Scientist: What surface does this nanobody cover on its target, a DUF7480 domain-containing protein from Yersiniaceae?

The target sequence is MASNSGEGVCFHVPDSKNYQPSLIAINPRDTPPQRLSVVDAPDLTINNGMLCIPPGFYSFPSAGQFIVRYILTSPTDSESPRSVVAGIELSDGQIKNIPLSDAEITR

The starting binder is QLQLVESGGGLVQAGGSMRLSCAASGSIDFNTVGWHRQAPGKQRELVAAIVDGYIVYDDSVKGRFTISRDNTKNTVYLQMNSLKVEDTAVYYCARYNYGTGKGDSYWGQGTQVTVSS

Co-folded model of the target and the binder:
């Protein structure tokens, strides 16, 4: 579930424990795979169960649909990695989660 | 039921090459897959990943390592060339599954790579 706040666009991470993002991909929904932007070891953290993307990291436009993918790993070697794909729509300063197709989820 | 099994690790001299394989025990899509490594006393770190068809490498391995996959064999590979002592680590493959709901993301059990000078 994504929300828009003073800290940027934020995603709720249930049971976040000590997981932190090791990879994030933020792209307009219609971006073909060959043109994806993917960031390794992003300078982002999960705080209070929220993964927030500040404007300095990625500047979302006022409108548009995006697919955000992130991979979460724990500093300990005993924890399974977690992966999330989220569809969001920005409109008039508001953010809304949008459903993605099966191809977009499994791609 | 689903298991990821790494193979191909071992001892290699600096400057040498080695190829790691990661095989799944069942039919799965390897659409988002990666290799991570953990050196003694360090945190596990991403080495290479395929994300929705895009390939990303950590800066420390760019130009030396190549990730690839063969979905007909449910296998992902990591070709490692020009190996350095600093590449010594346990290497883990990972499958990230976004599937309907959330899917299961898995580590393999790891394979040791030791690079001697």
């Amino acid at each position: 579930m994504a929300s828009n706040s003073g800290e940027g666009v934020c995603f709720h991470v249930p049971d976040s424990k000590n997981y932190q993002p090791s990879l994030i991909a933020i792209n307009p929904r219609d971006t073909p795979p060959q043109r994806l932007s993917v960031v390794d070891a992003p300078d982002l953290t999960i705080n209070n169960g929220m993964l927030c993307i500040p404007p300095g990291f990625y500047s979302f436009p006022s409108a548009g649909q995006f697919i955000v993918r992130y991979i979460l790993t724990s500093p300990t070697d005993s924890e399974s990695p977690r992966s999330v794909v989220a569809g969001i729509e920005l409109s008039d300063g508001q953010i809304k989660n949008i459903p993605l197709s099966d191809a977009e989820i499994t791609r | 039921q689903l298991q990821l099994v790494e193979s191909g690790g071992g001892l290699v001299q600096a400057g040498g090459s080695m190829r790691l394989s990661c095989a799944a025990s069942g039919s799965i899509d390897f659409n988002t897959v990666g290799w991570h490594r953990q050196a003694p006393g360090k945190q596990r770190e991403l080495v290479a990943a395929i994300v929705d068809g895009y390939i990303v490498y950590d800066d420390s391995v760019k130009g030396r390592f190549t990730i690839s996959r063969d979905n007909t064999k449910n296998t992902v590979y990591l070709q490692m060339n020009s190996l350095k002592v600093e590449d010594t680590a346990v290497y883990y493959c990972a499958r990230y599954n976004y599937g309907t709901g959330k899917g299961d993301s898995y580590w393999g059990q790891g394979t040791q790579v030791t690079v001697s000078s």

Colleague: It covers several strands, their neighbouring loops and a bit of helix, where hydrophobic side chains lie among arginines and small polar residues. Every structure and effect on binding here is computed by a prediction model, not measured.

Scientist: Tell me whether D52L, in the binder's CDR2, affects binding.

Colleague: It seems to: predicted binding weakens. The aspartate rests against target L36 and R107 and forms salt bridges with R69 and R107. Leucine cannot pair with those charges, which may explain the loss, though the variant's placement is uncertain. The start remains our working design.

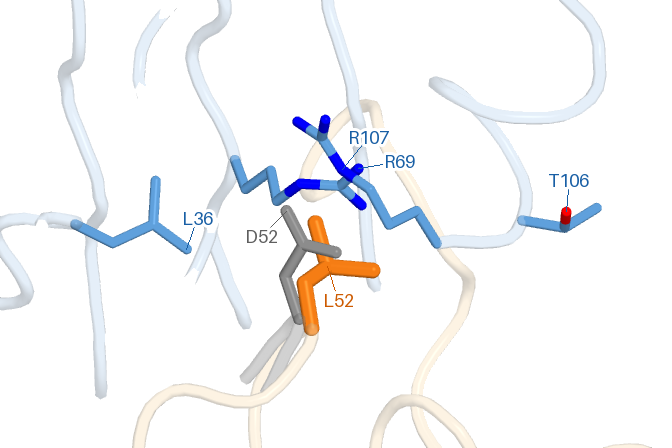
D52L laid onto the earlier pose, with the old side chain gray, the new one orange and target L36, R69, T106 and R107 blue. Each close-up shows one of several predicted models, with close polar atoms joined by dashes; the text counts only contacts that most of the models share.

Scientist: Tell me if T32F, in CDR1, compromises binding.

Colleague: Yes, it is predicted to, so threonine stays. It only grazes target I71 and R107. With the much larger phenylalanine, this design cannot be placed reliably, so the contacts offer no explanation.

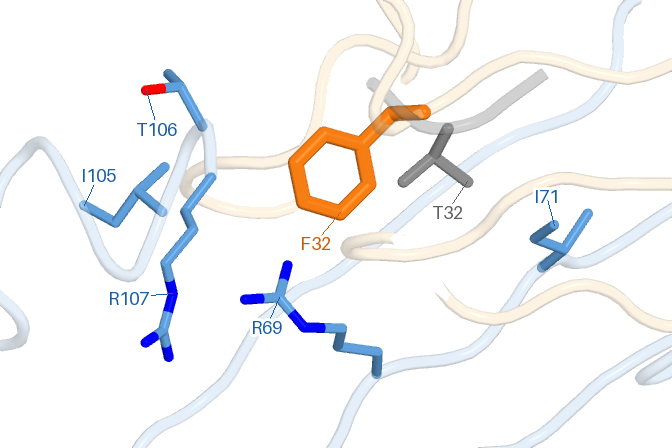
T32F beside target R69, I71, I105, T106 and R107.

Scientist: Should Y98F, in CDR3, bind worse than the working design?

Colleague: No, it is expected to bind better, and it carries forward. The ring keeps its contacts with target R69, S83, V84 and V85 and adds I71, although binder V51 loses target V38. Shedding the hydroxyl probably suits this largely hydrophobic patch.

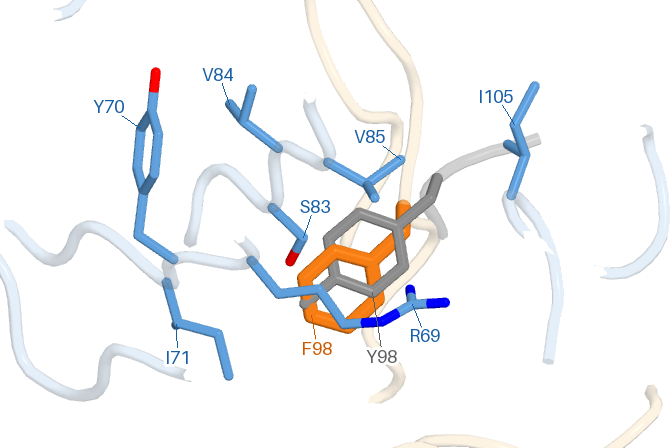
Y98F among target R69, I71, S83, V84 and V85.

Scientist: Is the interaction likely to be reinforced by Y96H, also in CDR3?

Colleague: No, it is predicted to be badly undermined. The tyrosine lies against target I71, while the histidine design has no dependable pose. A smaller, more polar ring may cover that isoleucine poorly.

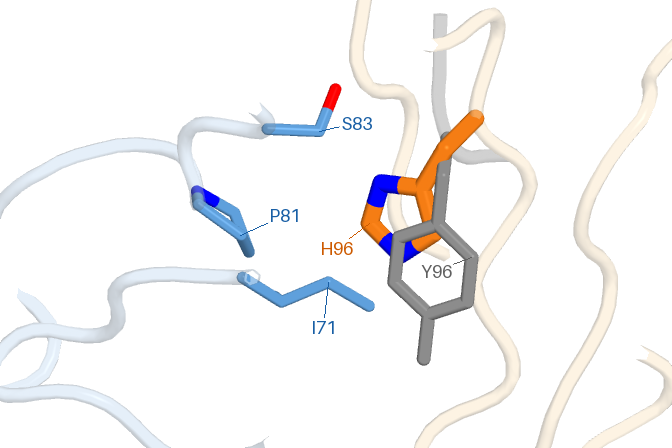
Y96H near target I71, P81 and S83.

Scientist: Does S105N, further along CDR3, outperform the working design?

Colleague: No, its predicted binding falls far short. Serine sits against target P81 and hydrogen-bonds to S83. Asparagine leaves the binder's position uncertain, perhaps because the longer amide fits poorly so close to the target strand.

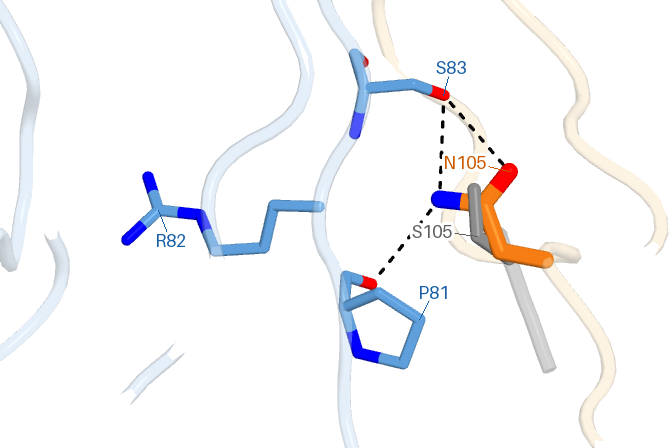
S105N alongside target P81, R82 and S83.

Scientist: Does the CDR3 pair Y96F+G101D affect binding?

Colleague: It seems to: modelled binding weakens sharply, and no reliable pose emerges. Beforehand, binder Y96 contacts target I71, and binder G101 brushes target V84. Losing the hydroxyl could matter, as could replacing a flexible glycine with a charged residue, but this design cannot separate them.

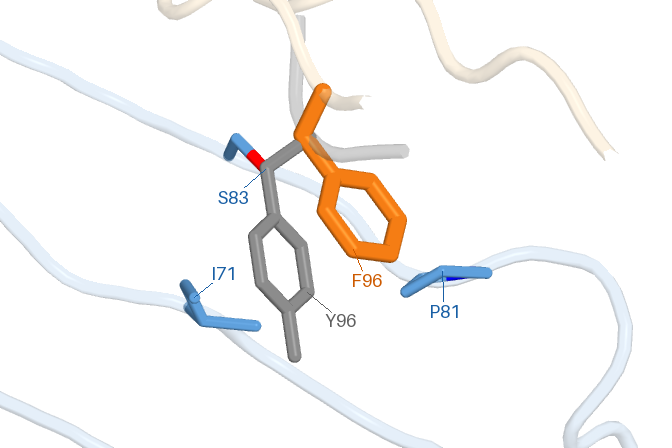
Y96F near target I71, P81 and S83.

Scientist: Tell me if F98K compromises binding.

Colleague: Yes, predicted binding suffers. Lysine gives up the ring's packing against target R69, I71 and S83 through V85, and merely skims I105 and T106. Binder V51 and N97 gain contacts, but binder D52 loses target L36, and binder S105 loses its hydrogen bond to target S83. A positive chain seems ill suited to a greasy patch bordered by arginine.

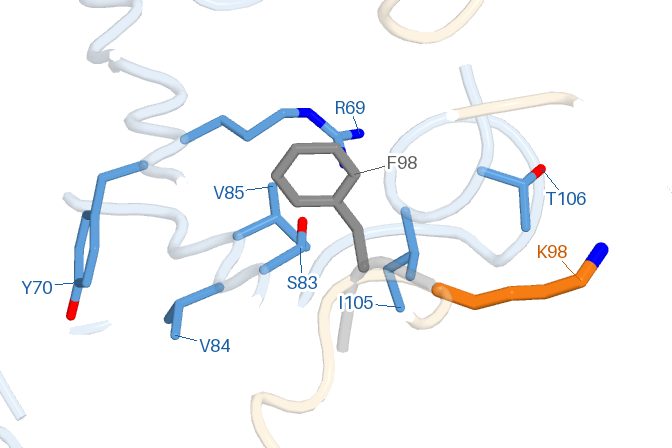
F98K with target R69, S83, V84, V85, I105 and T106.

Scientist: In deciding what to keep, should we expect G99M, in CDR3, to bind worse?

Colleague: No, the prediction is about the same, and glycine stays. Both residues hydrogen-bond through their backbone to the backbone of target S83 and V85, which probably explains why the added side chain matters little.

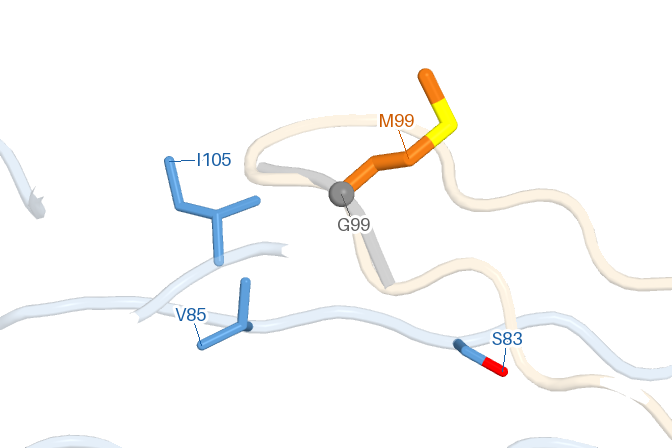
G99M beside target S83, V85 and I105.

Scientist: Is T32F likely to reinforce the interaction in the working design that carries Y98F?

Colleague: Yes, it is predicted to, and it is kept. Threonine's hydrogen bond to the target R107 backbone gives way to ring packing against R69, T106 and R107, while binder D52 loses its salt bridge to target R69. Only Y98F distinguishes this from the earlier T32F design, so the benefit appears to depend on binder position 98, whose ring also meets target R69.

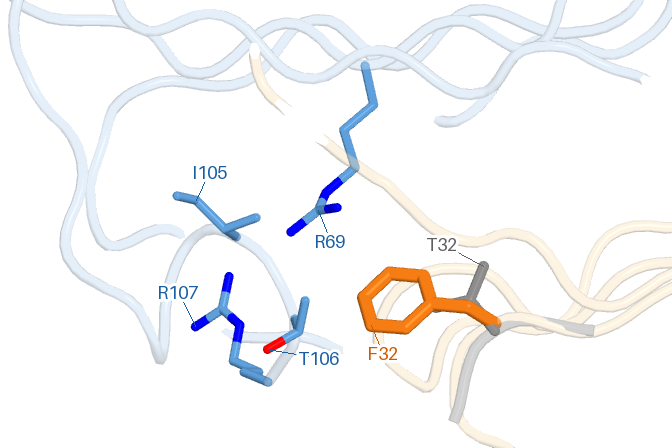
T32F beside target R69, I105, T106 and R107.

Scientist: Is it fair to say that D29N+K102R, in CDR1 and CDR3, outperforms the working design?

Colleague: Yes, by a large predicted margin, and both carry forward. Binder position 29 just shifts a glancing contact from target R107 to T106. Binder R102 keeps lysine's salt bridge to target D15 and adds a backbone hydrogen bond to target R82, despite their like charges. Binder G103 also gains a backbone bond with target S83. Better backbone pairing may explain the gain, but neither substitution can be credited alone.

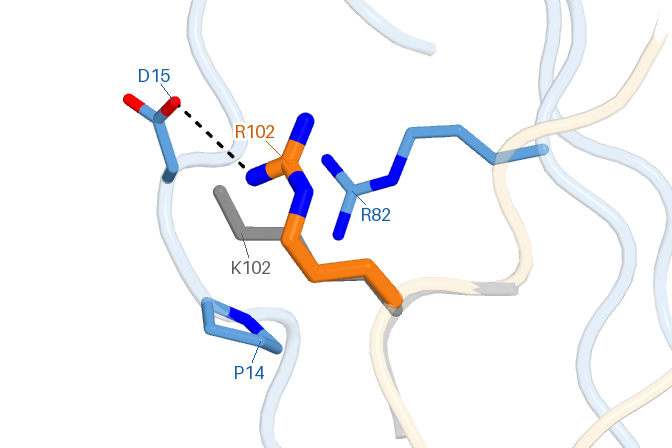
K102R with target P14, D15 and R82.

Scientist: Tell me whether S105N affects binding in this background.

Colleague: It seems to: predicted binding again drops steeply. Asparagine still contacts target P81 and hydrogen-bonds to S83, but a side-chain bond to P81 replaces serine's backbone-to-backbone one. Binder D52 loses target L36, binder G99 its bond to target S83, and binder R102 its bridge to target D15. The extra bulk plausibly nudges CDR3 out of place.

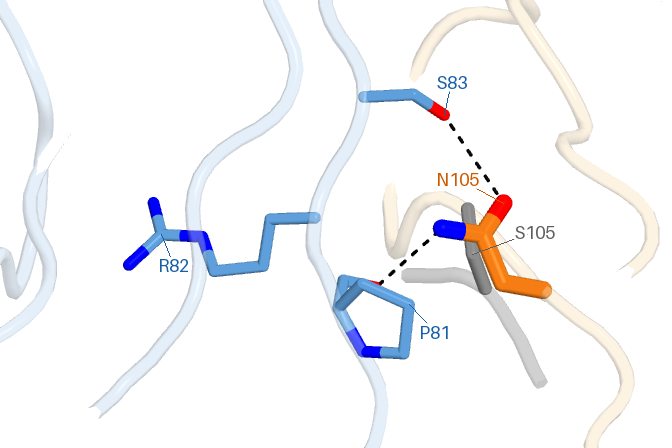
S105N alongside target P81, R82 and S83.

Scientist: Does Y54R+G103F, in CDR2 and CDR3, compromise binding?

Colleague: Yes, severely, according to the prediction. Arginine retains tyrosine's packing against target L36 and V38 and adds a hydrogen bond to the L36 backbone. Binder F103, however, loses glycine's backbone bond to target S83 and finds no lasting contact. Binder G99's backbone bonds and R102's salt bridge disappear too. That suggests a disturbed CDR3, though neither substitution is isolated.

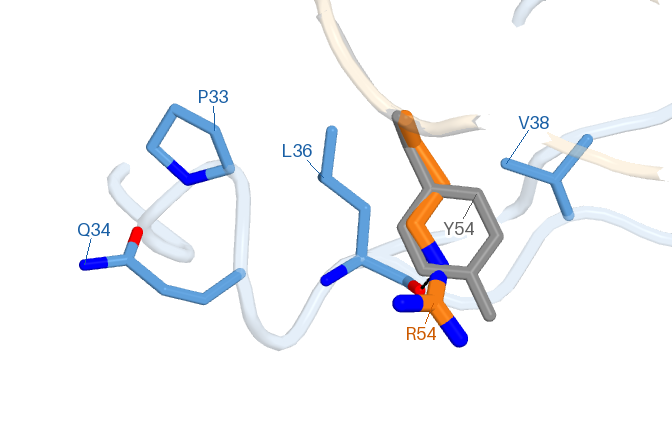
Y54R near target P33, Q34, L36 and V38.

Scientist: Should Y54I bind worse than the working design?

Colleague: No, it is expected to bind about equally, and tyrosine stays. Isoleucine covers the same target residues, L36 and V38, so an aromatic ring seems unnecessary there.

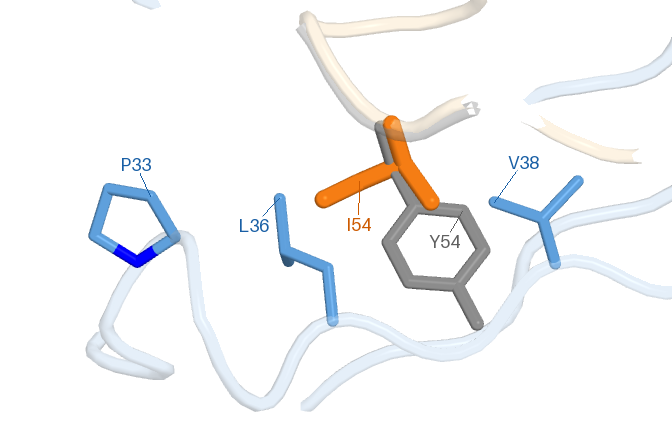
Y54I near target P33, L36 and V38.

Scientist: Is the interaction likely to be reinforced by F98W+Y106F, both in CDR3?

Colleague: No, the model has it undermined. Tryptophan keeps phenylalanine's contacts and adds target Y70, but binder F32 loses target R69. Binder position 106 only grazes target P81 with either ring. Tryptophan may crowd its neighbour, although Y106F could also contribute.

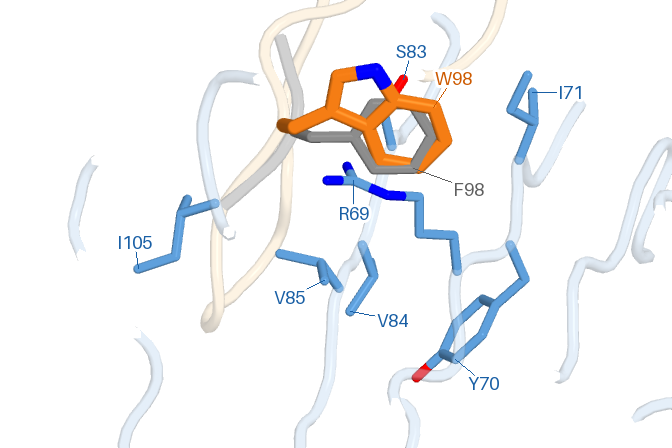
F98W among target R69, Y70, I71, S83, V84 and V85.

Scientist: Would you say that G103P outperforms the working design?

Colleague: No, it is predicted to underperform by a wide margin. Glycine's backbone bond with target S83 dwindles to a faint contact. Binder G99 loses its bonds to target S83 and V85, and binder R102 its bridge to target D15. Proline lacks an amide hydrogen and restricts the backbone, so it probably prevents a loop shape that glycine allows.

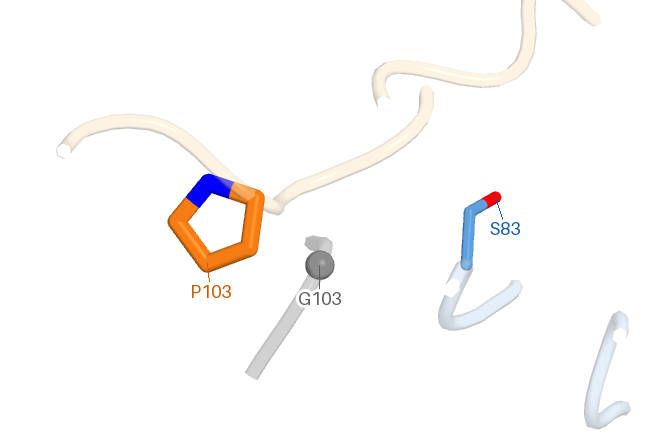
G103P beside target S83.

Scientist: Tell me whether F98H affects binding.

Colleague: It seems to: computed binding weakens greatly. Phenylalanine nestles among target R69, I71 and S83 through V85, whereas the histidine design cannot be placed with confidence. This patch apparently prefers a nonpolar ring.

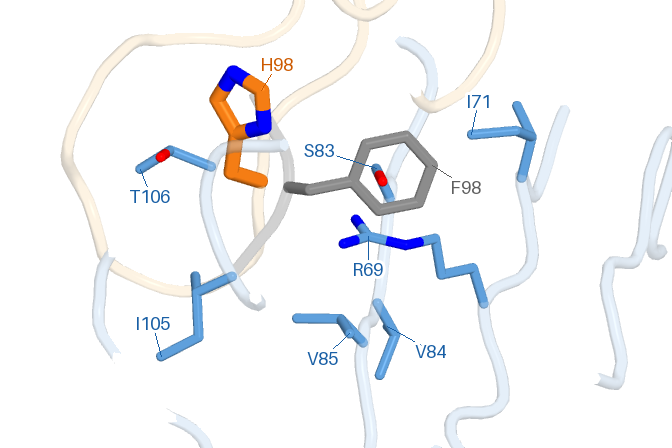
F98H among target R69, I71, S83, V84 and V85.

Scientist: Tell me if N97Y+R102P, both in CDR3, compromises binding.

Colleague: Yes, the predicted loss is large. Binder position 97 only brushes target S83 before and after. Proline gives up arginine's links to target D15 and R82 with nothing stable in return, and binder G99 and G103 lose their backbone bonds to the target strand. Proline may distort the loop, but the tyrosine's share is unknown.

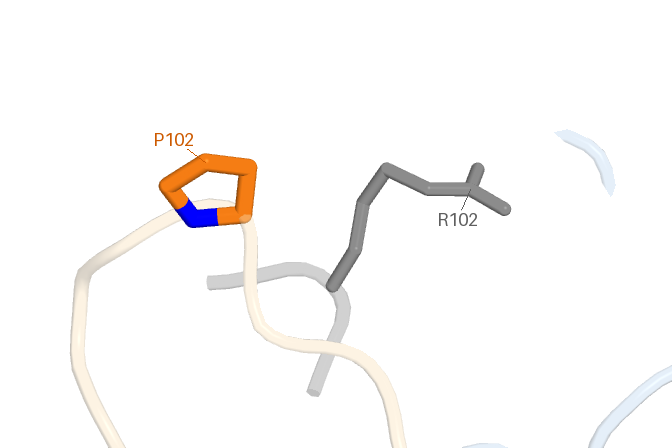
R102P, with the old binder laid onto the new pose and no target residue close enough to draw.

Scientist: Which design comes out best overall?

Colleague: The one carrying D29N+T32F+Y98F+K102R. It is predicted to bind far better than the start, with a confidently modelled interface.

Its sequence is QLQLVESGGGLVQAGGSMRLSCAASGSINFNFVGWHRQAPGKQRELVAAIVDGYIVYDDSVKGRFTISRDNTKNTVYLQMNSLKVEDTAVYYCARYNFGTGRGDSYWGQGTQVTVSS

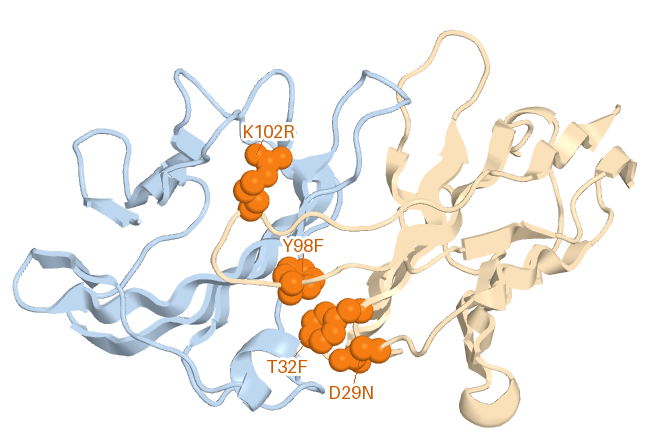
The whole final complex, with the target pale blue, the binder pale orange and the side chains that differ from the start as orange spheres.

Scientist: So what does this target want from a binder?

Colleague: The predictions favor a CDR3 whose backbone pairs with target P81, S83 and V85. That goes with glycine at binder 103, a small serine at 105 and arginine at 102 reaching target D15, while binder 99 accepts glycine or methionine. They favor phenylalanine at binder 98 over the patch around target I71 and V85, tyrosine at binder 96 and, once F98 is present, phenylalanine at binder 32 against target R69 and T106.

Around that core, binder 52 does better with aspartate than leucine near the target's arginines, binder 54 covers target L36 and V38 with tyrosine or isoleucine, and the unvaried framework W107 lies against target T73, S80 and P81. The predictions argue against lysine or a polar ring at binder 98, histidine at 96, asparagine at 105 and proline at 103, and more broadly against changes that pull the CDR3 backbone off the target strand.